The target is a transporter associated domain-containing protein from Eubacteriales, and the sequence used here may be a single domain of it. Its binding site lies mostly on beta strands and combines hydrophobic side chains with polar and charged ones.

Target sequence: EEDSIIKCEDNSYIVDGKVLIEDISEFLYIDIEDEHIDTIGGWAYAQLDSYPKVNDKFTYKNYEFTILKCNRKRINKLLIKNLSDK

Starting binder, a 116-residue nanobody (VHH): EVKLVESGGGLVQPGGSLRLSCAASGSIVSLLEMGWYRQTPGKQRDLVADIFIIGFTNYGDSVKGRFTISRDNTKNTVYLQMNSLKPEDTAVYYCYGADENDRQYWGQGTQVTVSS

Co-folded model of the target and the binder:
């Protein structure tokens, strides 16, 4: 049974795109909200100017989001790194 | 159809090294994630190492510092360099991969035995 959120070295996490925004918000103690989007993958997709590509990056509050796996329709895995800590 | 072909397993003394290889063959498929799991009888399959197409790696706690995963994207091949092997590393090692549609592929497994 694989975990949906995997803690890695240097304050980073591999997060399945299907994880609910409310769950990842509680886990990371981060304030992510959206009226229409339920999953972190969907929310991250909405932050991009075009369809997602692997290695696309963006910053939200104190976190950097990197796309690890995606296709044209969805983001499957994210790397989320806490920038507040070294 | 994508097939994963593993090689490099075997019997090795404690403190020794082995290098596992796993090549993906078949239809043109971009494997965005490749890696290794291992399993001992009666237990769940555990992550050994994982590598994404962008080069990011992740390791199980018990192998950090001893094992190194790498991949050759032009050959769709993943490697696992296993150093400082311990009897506890004895297991069947399974190669896996995932494509852009999250379809998963698994190898047949290769036995690694660490014993005097």
């Amino acid at each position: 049974e694989e975990d949906s959120i995997i803690k890695c070295e240097d304050n980073s996490y591999i997060v399945d795109g299907k994880v609910l925004i409310e769950d990842i918000s509680e886990f990371l103690y981060i304030d992510i909200e959206d009226e229409h989007i339920d999953t972190i993958g969907g929310w991250a997709y909405a932050q991009l100017d075009s369809y997602p590509k692997v290695n696309d990056k963006f910053t939200y509050k104190n976190y950097e989001f990197t796309i690890l796996k995606c296709n044209r329709k969805r983001i499957n895995k994210l790397l989320i790194k806490n920038l507040s800590d070294k | 159809e994508v097939k994963l072909v593993e090689s490099g397993g075997g019997l090795v003394q404690p403190g020794g090294s082995l290098r596992l290889s796993c090549a993906a063959s078949g239809s043109i498929v971009s494997l965005l994630e490749m890696g290794w799991y291992r399993q001992t009888p009666g237990k769940q399959r555990d992550l050994v190492a994982d590598i994404f197409i962008i080069g990011f790696t992740n390791y199980g706690d018990s192998v950090k510092g001893r094992f190194t995963i790498s991949r050759d994207n032009t050959k769709n091949t993943v490697y696992l360099q296993m150093n400082s092997l311990k009897p506890e590393d004895t297991a069947v090692y399974y190669c896996y991969g995932a494509d852009e549609n999250d379809r998963q592929y698994w190898g047949q497994g290769t036995q690694v035995t660490v014993s005097s």

Residues are numbered sequentially along each chain, not by an antibody scheme. All structures and changes in binding are predicted rather than measured. Each mutant is built on, and compared with, the best binder so far, called the reference.

F56N+N101R+D102G changes three contacting residues of the starting nanobody. Phe56 in CDR2 rests on the target's Cys8, Ile14 and Leu79, while in CDR3 Asn101 hydrogen-bonds to target Asn71 and Arg74, and Asp102 forms a salt bridge with target Lys69. The calculation strongly disfavors the mutant and cannot place it reliably. Losing both a hydrophobic contact and an ion pair could explain this, as could bringing arginine near a basic patch.

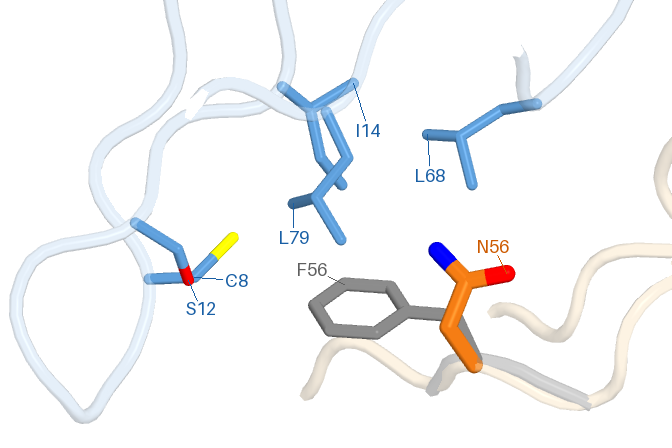
F56N laid onto the reference pose near target Cys8, Ile14 and Leu79, with the old side chain gray, the new one orange and target residues blue. Only one of the repeated predictions is pictured each time, with dashes for its possible hydrogen bonds; a bond that most other predictions lack is treated as absent in the text.

A98M+E100F puts two large hydrophobic residues into CDR3. Ala98 only grazes target Lys69, and Glu100 lies against target Asn71, with a backbone hydrogen bond to it. This mutant scores below the reference, and its binding geometry is uncertain. The polar surroundings may suit bulky nonpolar groups poorly.

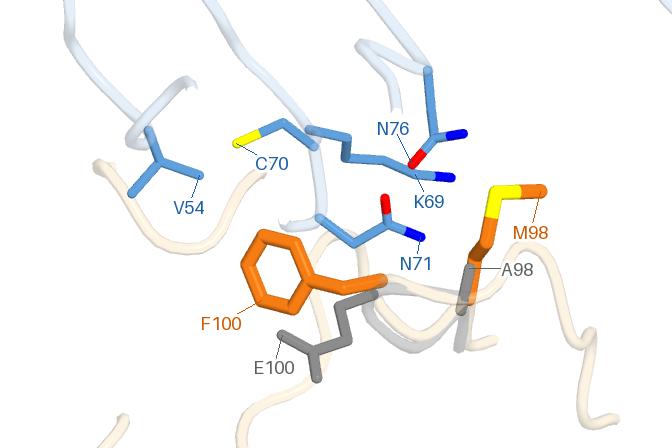
A98M and E100F overlaid on the reference pose beside target Lys69, Asn71 and Asn76.

L32F+I54V+D102Q touches all three CDRs. Leu32 contacts the target's Val54 and Lys69, Ile54 contacts its Val54, Asn55 and Leu68, and Asp102 pairs with its Lys69. The result is far below the reference, with no dependable pose. Glutamine can hydrogen-bond but cannot supply a charge, which may matter, although the two packing changes could also contribute.

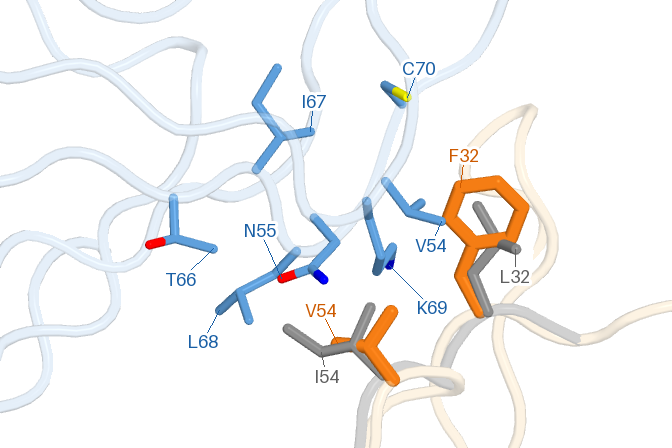
L32F and I54V superimposed on the reference pose near target Val54, Leu68 and Lys69.

F56Y+A98P+D102G adds a hydroxyl to the ring lying on target Cys8, Ile14 and Leu79, replaces the alanine at the edge of target Lys69, and removes the aspartate paired with that lysine. It is heavily disfavored, and no clear complex emerges. Proline and glycine may reshape CDR3 just as it loses its salt bridge, so little can be concluded about tyrosine at 56.

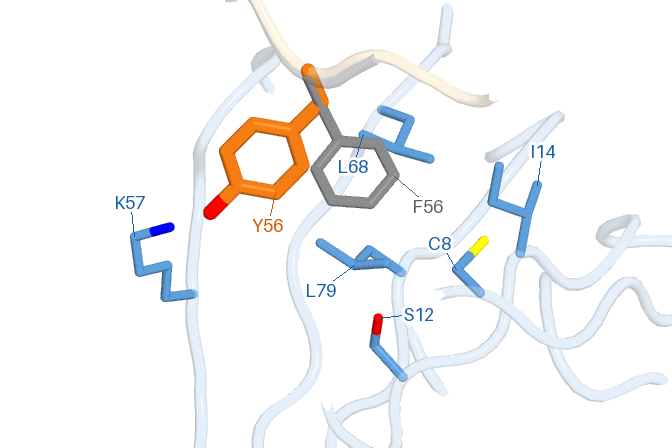
F56Y placed on the reference pose among target Cys8, Ser12, Ile14 and Leu79.

A98S adds a hydroxyl to the small CDR3 side chain that brushes target Lys69. The calculation favors it, and it becomes the reference. Ser98 now hydrogen-bonds to Lys69, and the binder's Phe52 gains contact with target Lys77. Serine probably works by giving the lysine another polar partner while taking up very little extra room.

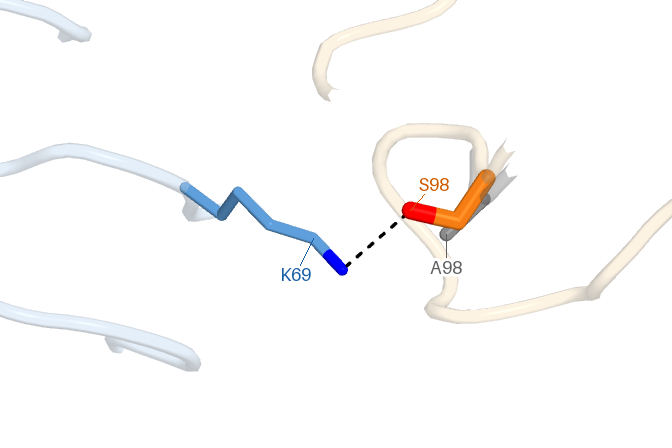
A98S next to target Lys69.

F56I+S98R exchanges the ring on target Cys8, Ile14 and Leu79 for a branched chain, and the serine bonded to target Lys69 for arginine. The mutant scores far below the reference and has no well-defined pose. A long, positive side chain beside a lysine is a likely liability, though the effect of isoleucine cannot be separated from it.

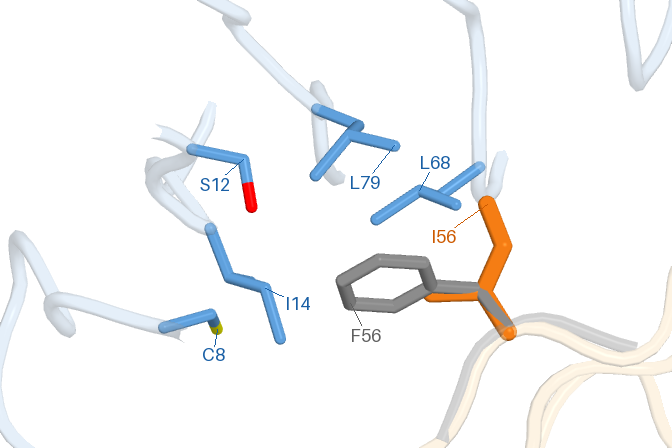
F56I overlaid on the reference pose near target Cys8, Ile14 and Leu79.

In I54F+S98Q+D102N, Ile54 starts against the target's Val54, Asn55 and Leu68. Ser98 and Asp102 both engage target Lys69, and Asp102 also touches target Asn76. The calculation disfavors the combination by a wide margin, leaving its placement unresolved. Asparagine keeps the shape of aspartate without its charge, a plausible cost, while the other two substitutions add bulk that may not fit.

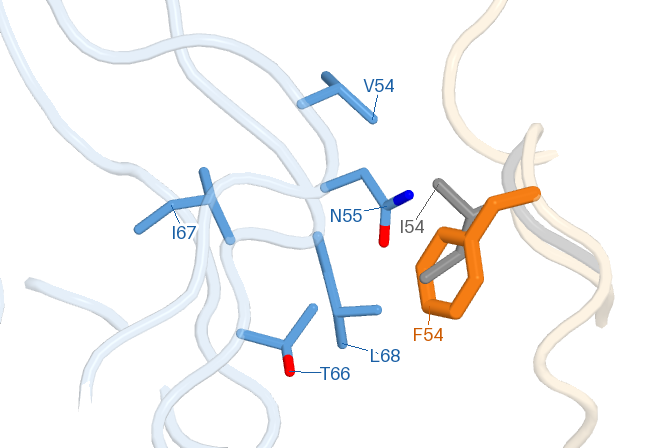
I54F laid onto the reference pose beside target Val54, Asn55 and Leu68.

D102L changes only the aspartate that pairs with target Lys69 and leans on target Asn76. On its own it scores far below the reference, and the model finds no convincing way to dock it. This isolates position 102. Leucine is not much larger, so the likeliest cause is the exchange of a carboxylate for a nonpolar group beside the lysine's charge.

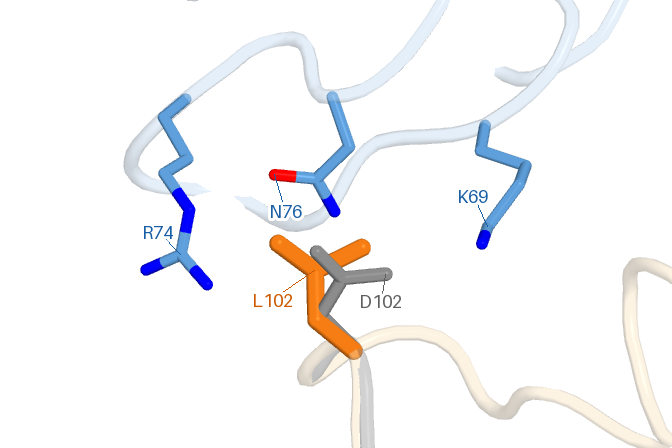
D102L superimposed on the reference pose near target Lys69, Arg74 and Asn76.

S98Q+D102F replaces both CDR3 side chains that bond to target Lys69. The mutant is strongly disfavored, with no trustworthy pose. As with leucine, an uncharged hydrophobic residue at 102 offers no substitute for the ion pair, and that may be enough to explain the result.

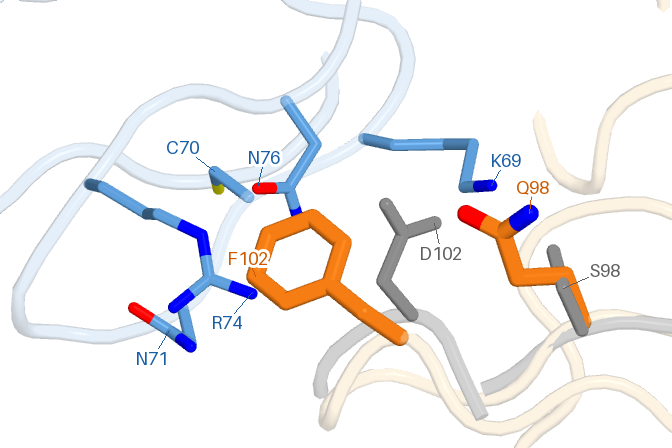
S98Q and D102F placed on the reference pose around target Lys69, Asn71 and Asn76.

S98G+D102K alters the same two partners of target Lys69, removing one side chain and reversing the charge of the other. It falls far below the reference, and its contacts cannot be read with confidence. Lysine at 102 would be expected to repel the target's Lys69 and nearby Arg74.

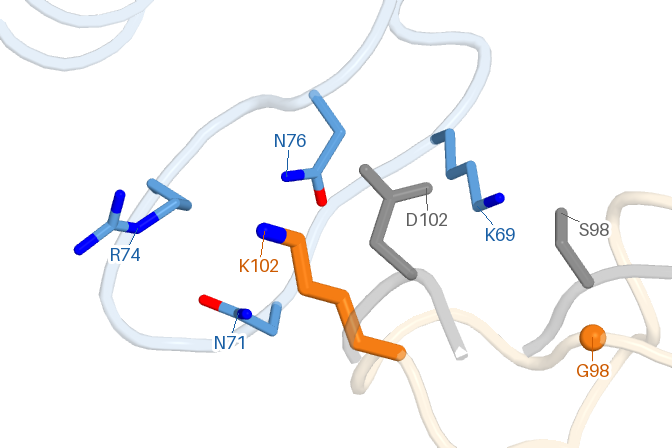
S98G and D102K near target Lys69, Arg74 and Asn76.

L32F+S98T enlarges the CDR1 leucine lying on target Val54 and Lys69 and adds a methyl to the serine bonded to Lys69. The calculation disfavors the pair. Both new residues keep the old contacts, and Asp102 gains a hydrogen bond to target Asn76. However, the binder's Glu33 no longer packs against Lys69, which suggests that added bulk at one or both positions disturbs the fit around the lysine.

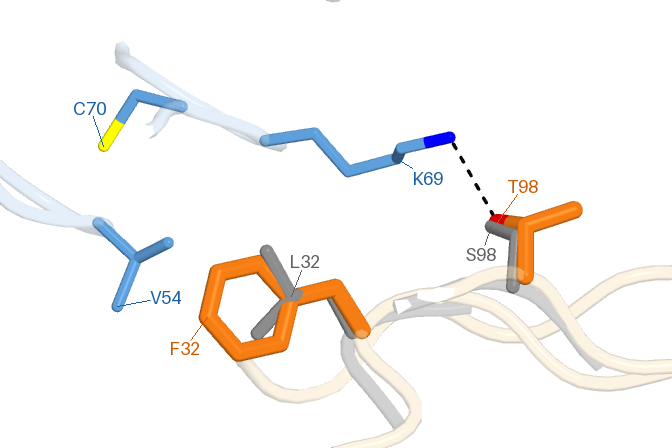
L32F and S98T beside target Val54 and Lys69.

I53T+N58Y changes two CDR2 residues, Ile53 on target Val54 and Asn58 on target Ile14. This mutant scores above the reference and takes its place. Thr53 hardly reaches Val54, but Tyr58 spreads across the target's Ile6, Cys8 and Ile14, and the binder's framework Lys64 gains a salt bridge with target Glu9. Wider coverage of the hydrophobic strands by the ring is a reasonable explanation, although neither substitution is tried alone.

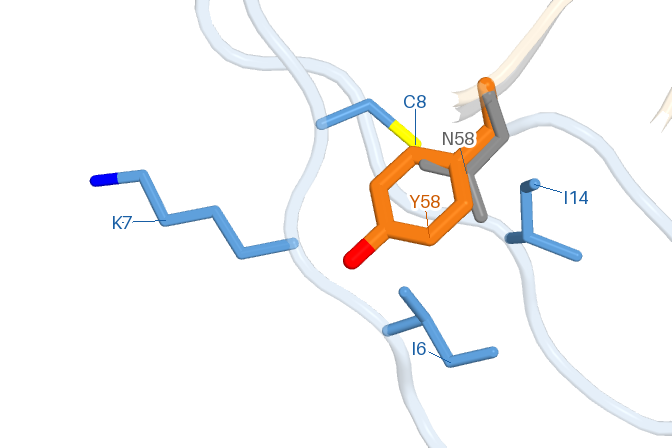
N58Y near target Ile6, Cys8 and Ile14.

T53N+F56K+Y96F replaces the threonine skimming target Val54, the ring on target Cys8, Ile14 and Leu79, and a CDR3 tyrosine with no lasting target contact. It scores below the reference. Lys56 keeps the ring's neighbors and adds a salt bridge to target Asp10 and a hydrogen bond to target Ser12, while Tyr58 loses contact with Cys8. Asn53 makes only glancing contacts and Phe96 no steady ones. The new polar bonds may not repay the cost of putting a charge on a hydrophobic patch, but the other substitutions could share the blame.

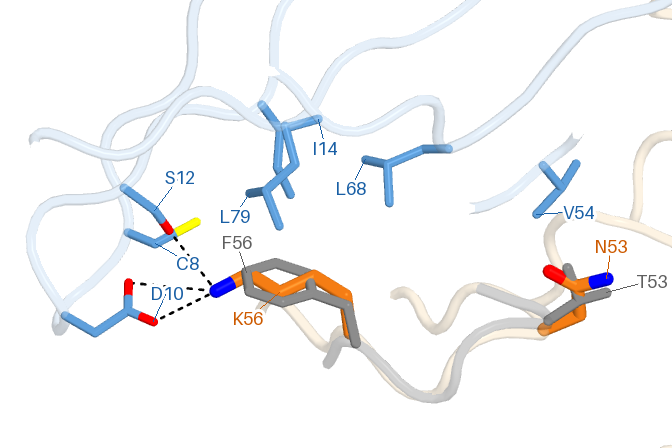
F56K and T53N with target Asp10, Ser12, Ile14 and Val54.

I54T+S98D+D99N involves Ile54, now resting on target Asn55 and Leu68, along with Ser98, bonded to target Lys69, and Asp99, at that lysine's fringe. The mutant is strongly disfavored. Yet Thr54 keeps the same neighbors, Asp98 forms a salt bridge with Lys69, and Asp102 gains bonds to target Arg74 and Asn76. The contacts do not explain the drop. Crowded acids around the lysine, or a more polar residue against Leu68, are possible causes.

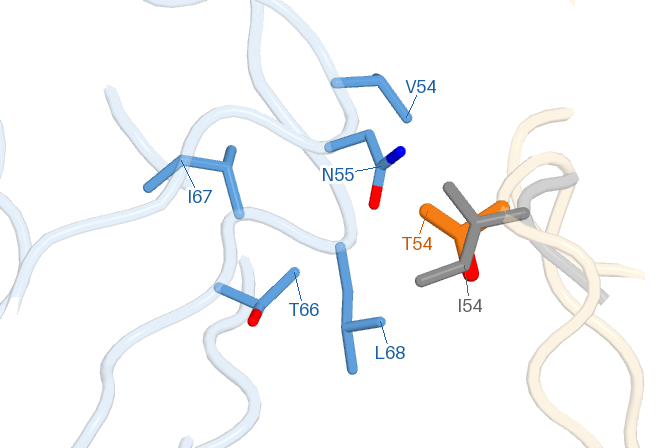
I54T near target Val54, Asn55 and Leu68.

F56H+R103E+Q104D puts histidine in place of the ring on target Cys8, Ile14 and Leu79, and makes two CDR3 residues acidic, neither of which has steady target contact. The calculation favors this mutant, making it the new reference. His56 keeps all three contacts, the binder's Lys64 packs against target Glu9, and Glu103 and Asp104 stay clear of the target. Histidine may suit a patch bordered by polar residues, or a more negative CDR3 may complement the basic site at a distance. The contacts do not settle which.

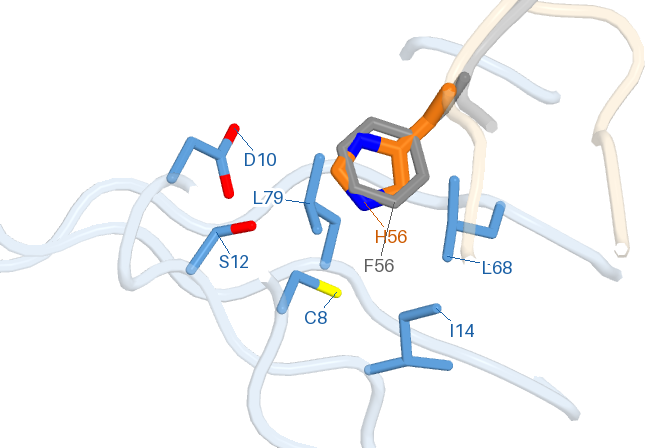
F56H among target Cys8, Asp10, Ser12, Ile14 and Leu79.

F52M+E100S+D102Q changes three well-connected residues. Phe52 in CDR2 lies against the target's Ile14, Leu68, Lys69 and Lys77, the Glu100 backbone bonds to its Asn71 and Asn76, and Asp102 pairs with its Lys69. The mutant scores far below the reference, without a settled pose. Losing the charge at 102 fits the earlier pattern, so the separate effects at 52 and 100 remain unknown.

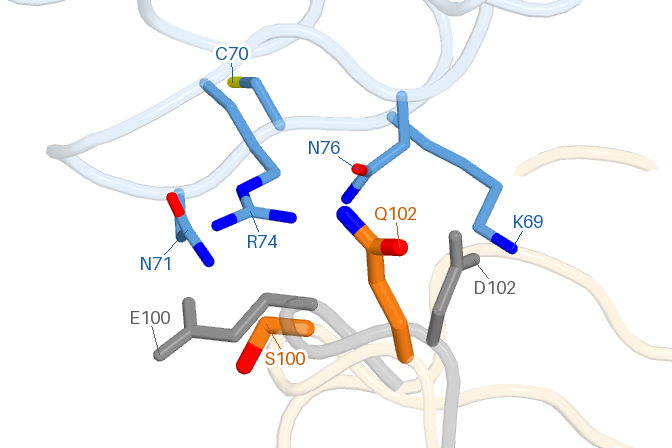
E100S and D102Q overlaid on the reference pose near target Lys69, Asn71 and Asn76.

I28T+V29G+N101D changes two CDR1 residues that lack steady target contact, plus the asparagine hydrogen-bonded to target Asn71. It scores about level with the reference, which is retained. Asp101 keeps that bond and adds a backbone hydrogen bond to target Arg74, while Thr28 and Gly29 remain off the interface. Preserving the shape and bonding at 101 probably accounts for the tolerance.

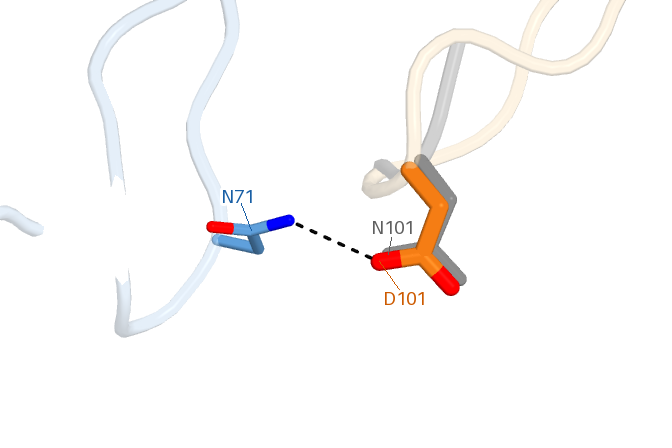
N101D beside target Asn71.

Y58Q+S98D+D99Q replaces Tyr58, which in this reference packs only on target Ile6, together with Ser98, bonded to target Lys69, and Asp99, which just reaches it. The calculation disfavors it heavily and yields no reliable pose. Losing the ring may hurt, but this is also another large drop with aspartate at 98 and no acid at 99.

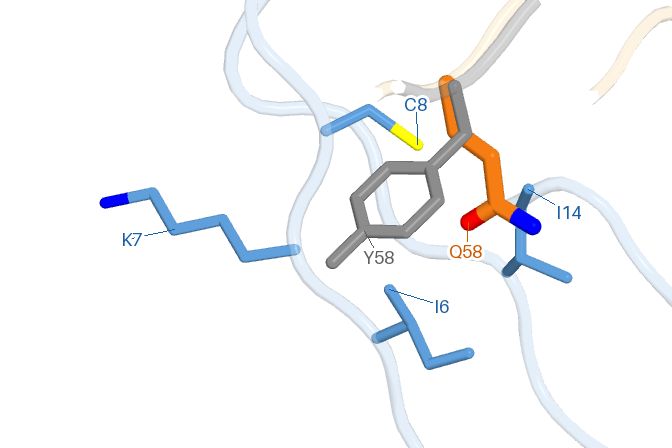
Y58Q laid onto the reference pose near target Ile6, Cys8 and Ile14.

The best design overall carries I53T+F56H+N58Y+A98S+R103E+Q104D. It scores far above the starting nanobody, and its predicted interface is moderately confident.

Final sequence: EVKLVESGGGLVQPGGSLRLSCAASGSIVSLLEMGWYRQTPGKQRDLVADIFTIGHTYYGDSVKGRFTISRDNTKNTVYLQMNSLKPEDTAVYYCYGSDENDEDYWGQGTQVTVSS

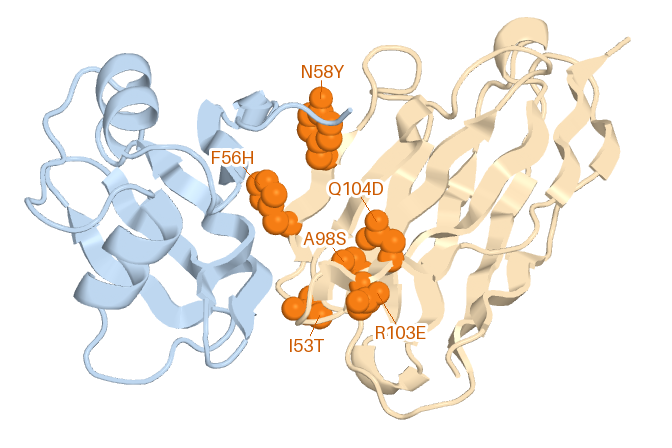
The final complex, with the target pale blue, the binder pale orange and side chains that differ from the start shown as orange spheres.

The predictions favor a binder that surrounds target Lys69 with compact polar and acidic partners. Asp102 has the clearest support, since every mutant that replaces it is strongly disfavored, including a single substitution. Ser98 supplies a hydrogen bond with little bulk, and Glu33, never varied, bridges target Lys69 and Lys77. Nearby, the backbone at binder position 100 bonds to target Asn71 and Asn76, and either asparagine or aspartate at 101 can engage Asn71.

On the hydrophobic part of the site, the favored designs use rings: Phe52 against target Ile14 and Leu68, histidine or phenylalanine at 56 over target Cys8, Ile14 and Leu79, and Tyr58 on target Ile6. The binder's Leu32 and Ile54 pack against target Val54 and Leu68, respectively, though most of these preferences rest on combined substitutions. The predictions argue against removing the charge at 102, and more tentatively against placing bulky or positive side chains beside Lys69. An extra salt bridge is not enough to make a design favorable, as the mutants carrying Lys56 and Asp98 show.